# Mutating a minibinder against a PRELI/MSF1 domain

The target is a PRELI/MSF1 domain-containing protein from Euteleosteomorpha.

Target sequence: MVKYFCNNTDIKSTWDHVVSAFWQRYPNPFSTHVLTEDVVYREVTADHQLLSRRLLMKTNRLPRWAERFFPTGMSRSVYIIEDSIVDPVNRTLTTYTWNLNHTTLMSVEERCVFQGSVEHPATTQLKREAWISSSIYGFSRPIQRSGELLLKL

Starting binder sequence: MKEKVEKALEKLSPENRAMALFFAEMSEVAYLLFYIDLLKNGKDMSDDEIEEKLEEYQEKFLLEIAEAFQ

The two are predicted to dock like this:
Amino acid sequence: MVKYFCNNTDIKSTWDHVVSAFWQRYPNPFSTHVLTEDVVYREVTADHQLLSRRLLMKTNRLPRWAERFFPTGMSRSVYIIEDSIVDPVNRTLTTYTWNLNHTTLMSVEERCVFQGSVEHPATTQLKREAWISSSIYGFSRPIQRSGELLLKL
Amino acid sequence: MKEKVEKALEKLSPENRAMALFFAEMSEVAYLLFYIDLLKNGKDMSDDEIEEKLEEYQEKFLLEIAEAFQ
């Protein structure tokens, strides 16, 4: 019951700004929903690529008034692994993320390629792929709708 | 916006509500795209203004997901 989503969009920002934002979004005063961020692996290859793995522990990004809607007894913490490759020669940032817990409720795997453009250097092309599944029977239609909305945002 | 989101969440079954709340938490790329926009357009904003924009983003995102799970 895995649903696949793919979308190509343009980000109205340079590739350099996208890569900078990728690394600066944690830690910062506006991302307090991310409780910890640990770089568990990092390597610069002979080909000058930066390989990284981050472990993120997040609490909800939701407004505080929404807390009453969380199921009782369910952990609000989400653990996410993020693998990334920065290739400055080809001007790509490739990311792969997936959640480690709450996988019975929902598993989300995302792969993204952020490609700089020589022809349009003020933009960055984004190819976004997602694999979303749930072990809960009957959730295929809500997952299909939600995945389509996610790519629209 | 808060009242619209509360009503939308209250219409959902407990299972659909749990799904909607966790789906809103799962995407790192949606947050990155918001953050890029904030860096471009928010350079003159105070910390309080930025916090308000973040809350508005969270509420809008949650409303759209909750409606998708109806």
């Amino acid at each position: 019951m895995v649903k696949y989503f793919c979308n190509n969009t343009d980000i109205k920002s340079t590739w350099d700004h996208v890569v900078s934002a990728f690394w600066q979004r944690y830690p910062n005063p506006f991302s307090t929903h991310v409780l910890t961020e640990d770089v568990v692996y990092r390597e610069v290859t002979a080909d000058h690529q930066l390989l990284s793995r981050r472990l993120l522990m997040k609490t909800n990004r939701l407004p505080r008034w929404a807390e009453r809607f969380f199921p009782t007894g369910m952990s609000r913490s989400v653990y996410i692994i993020e693998d990334s490759i920065v290739d400055p020669v080809n001007r790509t940032l490739t990311t792969y993320t997936w959640n480690l817990n709450h996988t019975t409720l929902m598993s989300v795997e995302e792969r993204c390629v952020f490609q700089g453009s020589v022809e349009h250097p003020a933009t960055t092309q984004l190819k976004r792929e997602a694999w979303i599944s749930s072990s809960i029977y009957g959730f295929s239609r809500p997952i299909q709708r939600s995945g389509e909305l996610l790519l629209k945002l | 916006m808060k009242e619209k989101v509360e009503k939308a969440l209250e219409k959902l079954s407990p299972e659909n509500r749990a799904m909607a709340l966790f789906f809103a938490e799962m995407s790192e790329v949606a947050y990155l795209l918001f953050y890029i926009d904030l860096l471009k357009n928010g350079k003159d904003m105070s910390d309080d203004e930025i916090e308000e924009k973040l809350e508005e983003y969270q509420e809008k995102f949650l409303l759209e997901i909750a409606e998708a799970f109806q």

All structures and binding outcomes here are computational predictions, and none has been measured.

1. What happens when the starting binder takes Tyr31 to Phe, Leu39 to Arg and Ala68 to Ser? The step is computed to be favorable, giving the best design so far. Phe31 gives up a hydrogen bond to the backbone of target Phe30 but lies against target Arg25 and Tyr26. Where Leu39 met only target Ala21, the longer, polar Arg39 also hydrogen-bonds to target Ser20 and Gln24. Ser68 makes little contact. The three mutations share the credit.

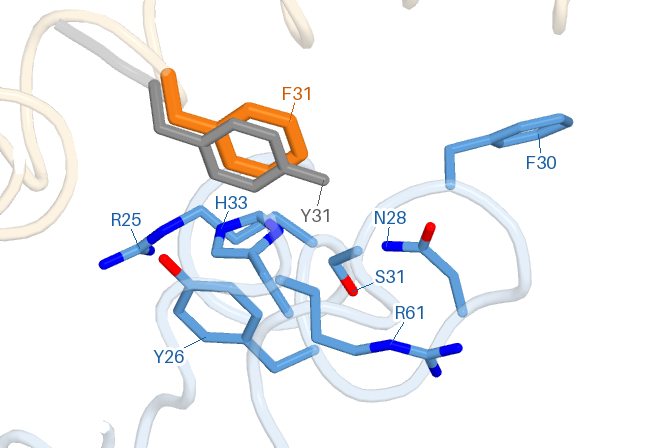
Tyr31 to Phe near target Arg25, Tyr26, Phe30 and His33, with the old side chain gray, the new one orange and target residues blue. In every panel, a dashed line is a polar contact in that particular model; the text goes by what most predictions agree on, which may be fewer bonds.

2. How does Glu10 to Met, in the binder's first helix, compare with the best design so far? It is predicted to be tolerated, with no gain, and is not kept. Met10 retains contact with target Phe69 but cannot form the salt bridge to target Arg68, which therefore seems dispensable here.

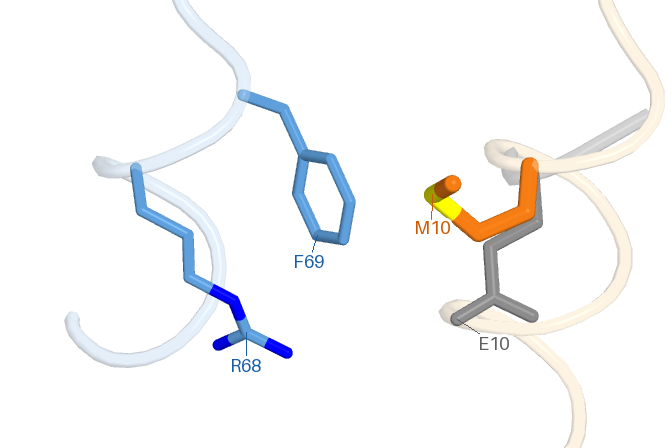
Glu10 to Met beside target Arg68 and Phe69.

3. What comes of combining Phe23 to Leu, Tyr35 to Ile and Ser68 to Ala? The predicted effect is neutral, so the design stays as it was. Leu23 loses target Met106 and Val108 but finds Leu149, and Ile35 falls short of target Gln24 and Arg25. Ala68 settles against target Leu149, with a backbone hydrogen bond to target Arg145. Gains and losses may cancel.

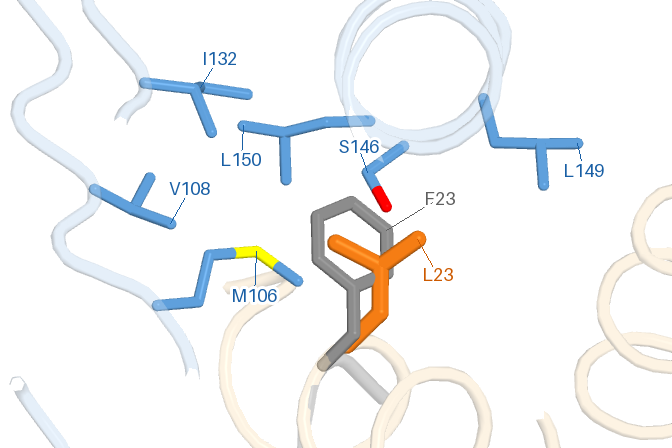
Phe23 to Leu among target Met106, Val108, Leu149 and Leu150.

4. What if Leu21 to Ala is paired with Phe31 to Ile? The result is a large predicted loss, and the pair is dropped. The variant cannot be placed reliably on the target, so its contacts are unknown. Leu21 had rested against hydrophobic target Leu62, Phe69 and Phe70, and Phe31 against target Arg25, Tyr26, Ser31 and His33. Both side chains shrink, and this step cannot separate their effects.

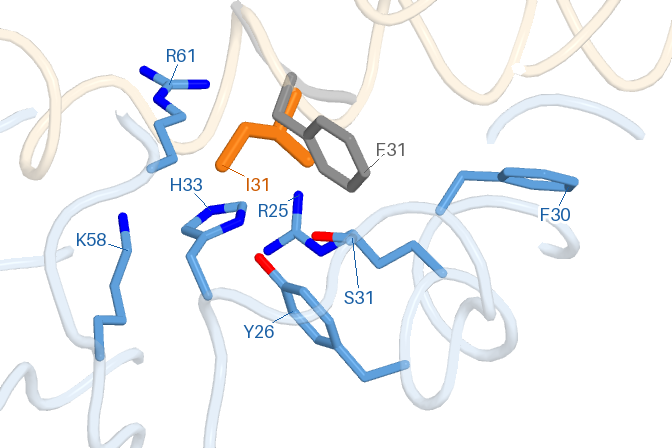
Phe31 to Ile near target Arg25, Tyr26, Ser31 and His33.

5. How do Phe22 to Tyr and Glu25 to Ala fare in the second helix? Together they are predicted to be strongly advantageous and are carried forward. Tyr22 keeps the ring against target Met74, Val78, His102 and Leu105, while its hydroxyl adds a hydrogen bond to the backbone of target Ser75. Ala25 retains a backbone hydrogen bond to target Lys58 and now touches target Val78. The new bond, the removal of a charge near nonpolar residues, or both could be responsible.

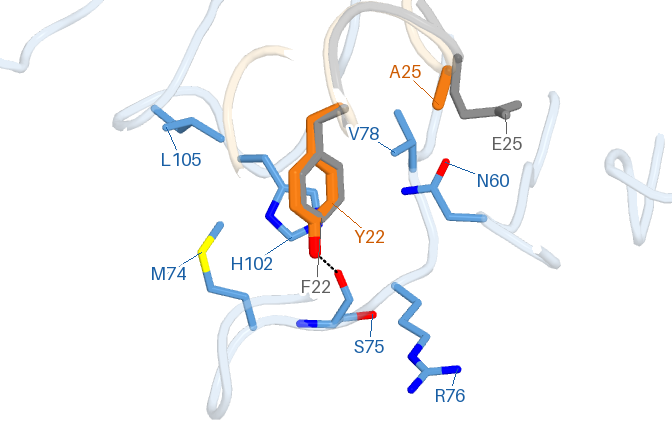
Phe22 to Tyr and Glu25 to Ala near target Asn60, Met74, Ser75 and Val78.

6. What follows from Met19 to Ala with Phe31 to Tyr? This step is computed to be highly unfavorable and is discarded. Met19 spanned target Leu105, Met106, Phe139 and Pro142, whereas Ala19 reaches only Phe139. Tyr31 adds contacts, including a hydrogen bond to target Ser31. The lost hydrophobic packing looks the likelier cause, though neither mutation is isolated.

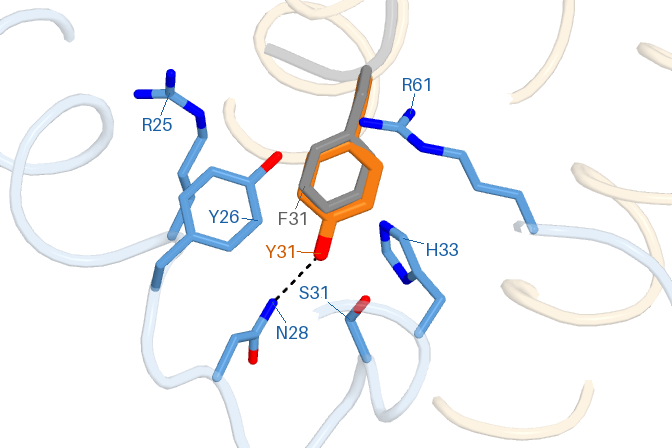
Phe31 to Tyr near target Arg25, Tyr26, Ser31 and His33.

7. What does Tyr22 to Asn do alone? It is predicted to be severely damaging, so Tyr22 stays. Asn22 still meets target His102 and Leu105 but loses Pro71, Met74, Val78 and the hydrogen bond to Ser75. A short polar side chain apparently cannot fill this mostly hydrophobic site as a ring does.

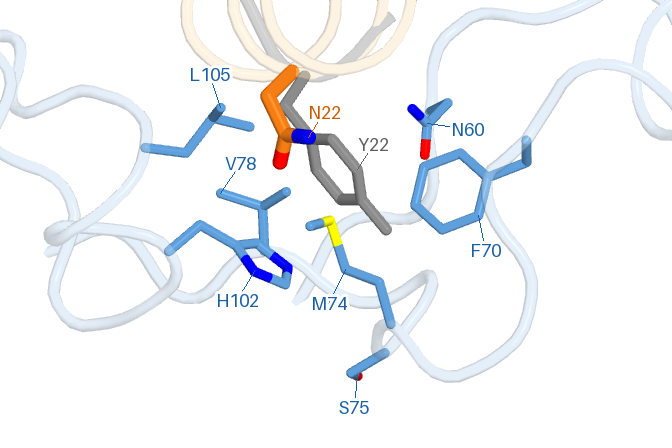
Tyr22 to Asn among target Met74, Ser75, Val78, His102 and Leu105.

8. Where do Leu33 to Phe, Asp47 to Asn and Leu54 to Ile lead? They bring a large predicted loss and are set aside. Phe33 keeps target Ile11 and Leu126 and extends to Arg128 and Leu153, while binder positions 47 and 54 both remain against target Phe30. The bulkier ring might crowd its site, but the contacts do not explain the result.

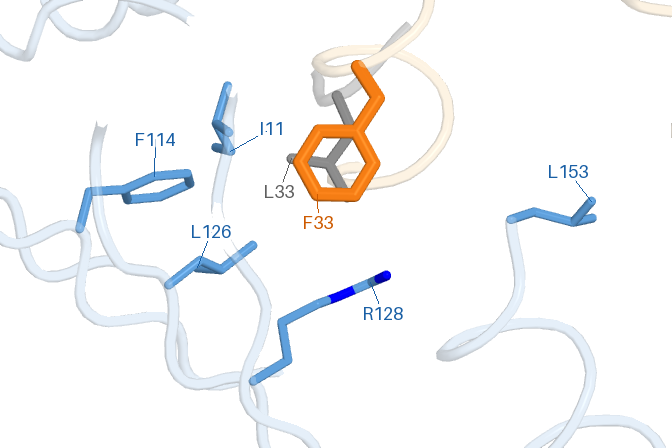
Leu33 to Phe among target Ile11, Leu126, Arg128 and Leu153.

9. What is the effect of Phe61 to Asp in the fourth helix? A large predicted gain makes this the best design so far. Phe61 touched target Leu153, whereas Asp61 forms a salt bridge with target Arg128. The pose also shifts: binder Met19 leaves target Phe139 and meets Lys3, and binder Glu15 moves to target Tyr137. The benefit may come from both the charge pairing and the new seating.

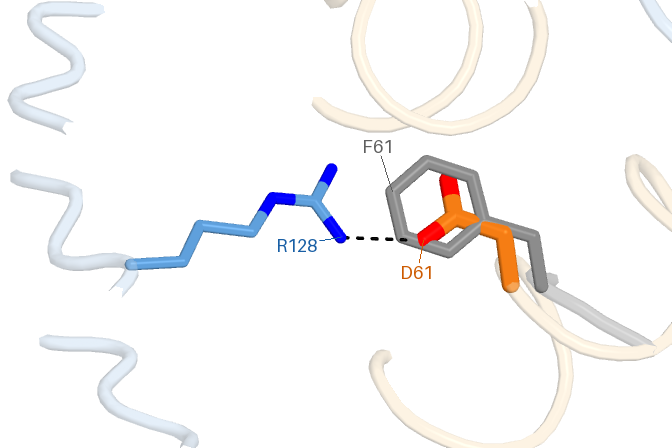
Phe61 to Asp beside target Arg128, with the old binder laid onto the new pose.

10. How does the binder respond to Phe23 to Tyr, Ser27 to Lys and Ile36 to Ala? The combination is computed to be unfavorable and is not adopted. Tyr23 keeps its packing and gains hydrogen bonds to target Glu110 and Arg128. Lys27, in the loop, loses serine's bonds to those same residues and bonds to target Thr97 instead. Ala36 no longer reaches target Ile11 and Val18. Lost packing or a positive charge near target Arg128 could each be costly.

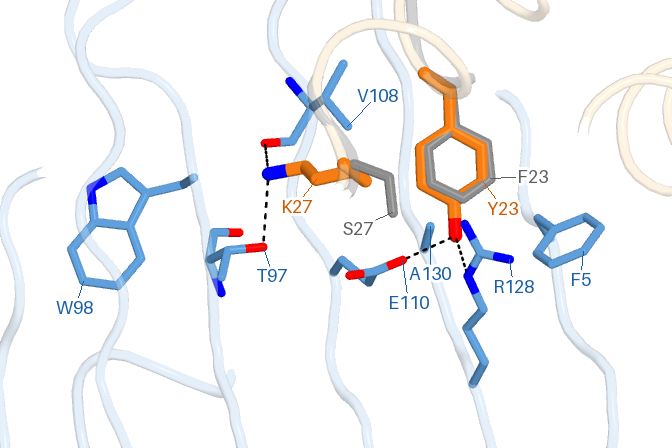
Phe23 to Tyr and Ser27 to Lys near target Thr97, Val108, Glu110 and Arg128.

11. What about Arg17 to Glu, Leu33 to Ile and Glu51 to His? The set is predicted to be tolerated, leaving the best design so far unchanged. Glu17 loses contact with target Phe69, and Ile33 only grazes target Ile11 and Leu126. His51 stays against target Phe30 without the salt bridge to target Arg61. These lost contacts appear to matter little.

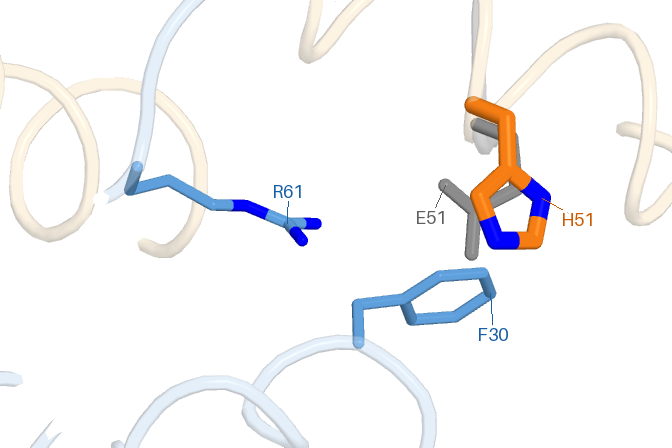
Glu51 to His beside target Phe30 and Arg61.

12. Do Glu51 to Ala and Gln58 to Leu make a difference? Neither gain nor loss is predicted, and the pair is not retained. Ala51 also lacks the salt bridge to target Arg61. Leu58 lies against target Arg61 and Pro63 without glutamine's hydrogen bond to the Arg61 backbone. A new salt bridge between binder Glu55 and target Arg64 may compensate.

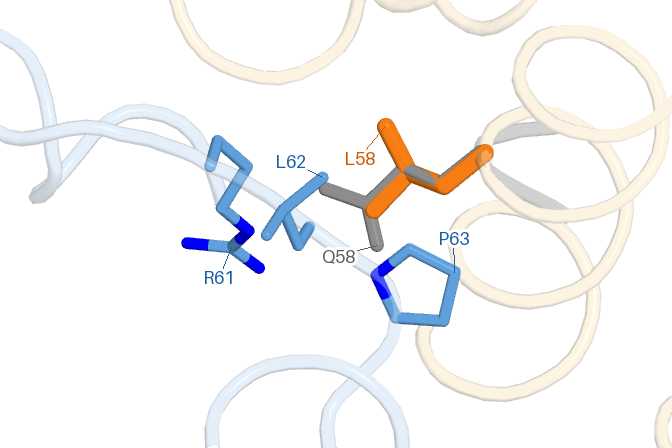
Gln58 to Leu beside target Arg61, Leu62 and Pro63.

13. What does shortening Glu28 to Asp do in the third helix? The mutation is computed to be neutral, and Glu28 remains. Aspartate preserves the salt bridge to target Lys58 and the hydrogen bonds to target Tyr26 and His33. Either acid seems able to deliver the carboxylate.

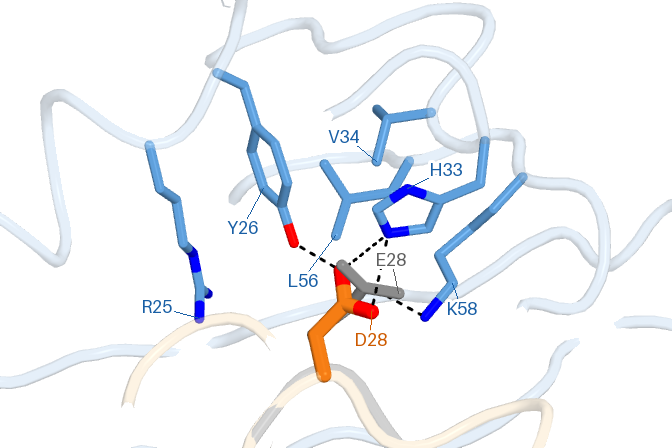
Glu28 to Asp near target Tyr26, His33 and Lys58.

14. How does Phe31 to Ile behave on its own? It is predicted to be tolerated, without benefit, so Phe31 stays. Ile31 keeps target His33 but loses the ring's contacts with target Arg25, Tyr26, Phe30 and Ser31. This points to Leu21 to Ala as the likelier problem in step 4, although the design and pose have since changed.

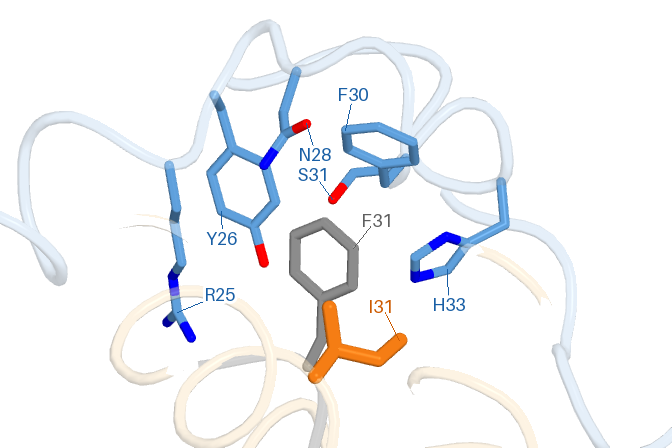
Phe31 to Ile near target Arg25, Tyr26, Phe30 and His33.

15. What results from Asn16 to Met with Leu62 to Lys? The pair is predicted to be very damaging and is rejected. No dependable pose emerges. Asn16 had only brushed target Lys3, and Leu62 target Ala66, so the old contacts offer little explanation. A charge at position 62 might disturb the binder's own helix packing, but that is conjecture.

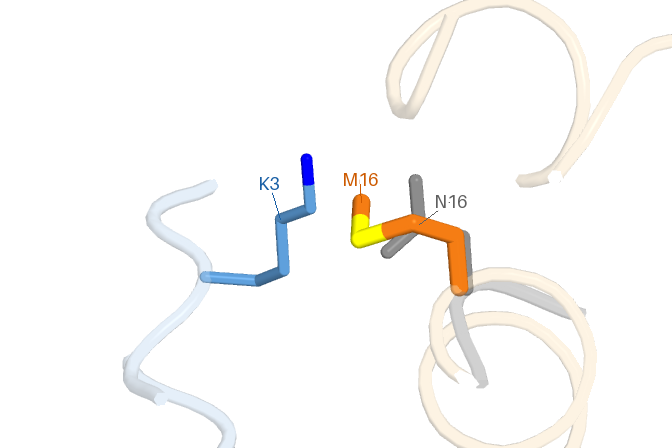
Asn16 to Met near target Lys3, with the variant laid onto the earlier design's pose.

16. What changes with Glu15 to Gln in the second helix? Predicted binding is essentially unchanged, and the mutation is not kept. Gln15 stays against target Tyr137 and adds a hydrogen bond to its backbone. Neither that bond nor the original charge appears decisive.

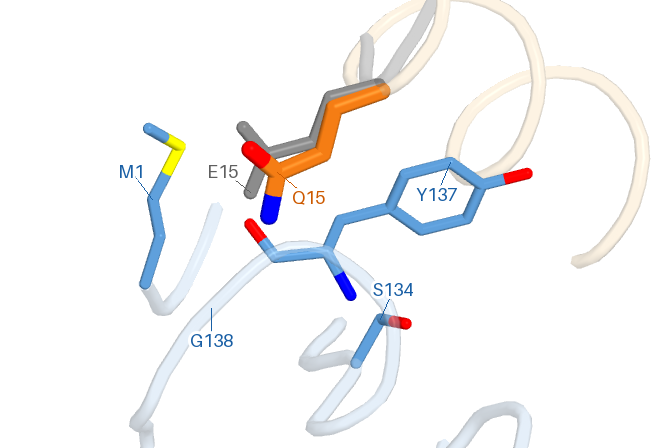
Glu15 to Gln near target Tyr137 and Gly138.

The best design overall comes from step 9 and is predicted to bind far better than the start, with a confidently modelled interface. It carries Phe22 to Tyr, Glu25 to Ala, Tyr31 to Phe, Leu39 to Arg, Phe61 to Asp and Ala68 to Ser.

Final binder sequence: MKEKVEKALEKLSPENRAMALYFAAMSEVAFLLFYIDLRKNGKDMSDDEIEEKLEEYQEKDLLEIAESFQ

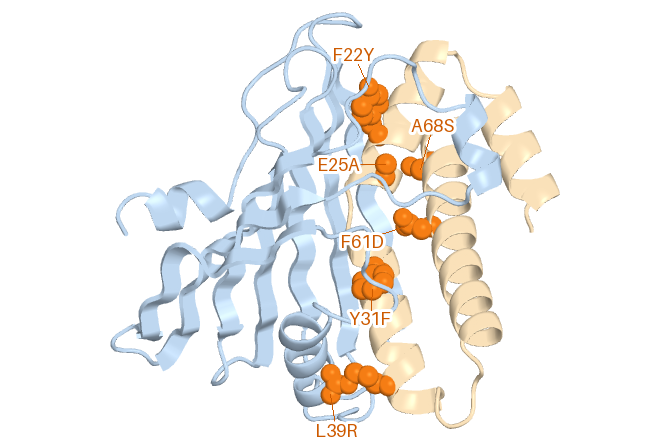
The final complex, with the target pale blue, the binder pale orange and side chains that differ from the start as orange spheres.

The predictions favor a binder with substantial hydrophobic side chains along its second helix. The clearest case is an aromatic ring at position 22, near target Met74 and Leu105, with tyrosine favored alongside a small Ala25. More tentatively, they favor Leu21 against target Phe69 and Phe70, Met19 against target Met106, and Ile36 in the third helix against target Ile11 and Val18.

Among polar contacts, they most clearly favor aspartate at binder position 61, facing target Arg128. Either acid at position 28 suits target Lys58, while Ser27 and Arg39 supply hydrogen bonds whose separate value is untested. Binder positions 10, 15, 17, 31, 51 and 58 accept some variation.

The predictions argue against a short polar residue at binder position 22. They also suggest caution with alanine at 19, 21 or 36, lysine at 27 or 62, methionine at 16 and phenylalanine at 33, although each of these was tried only alongside other mutations.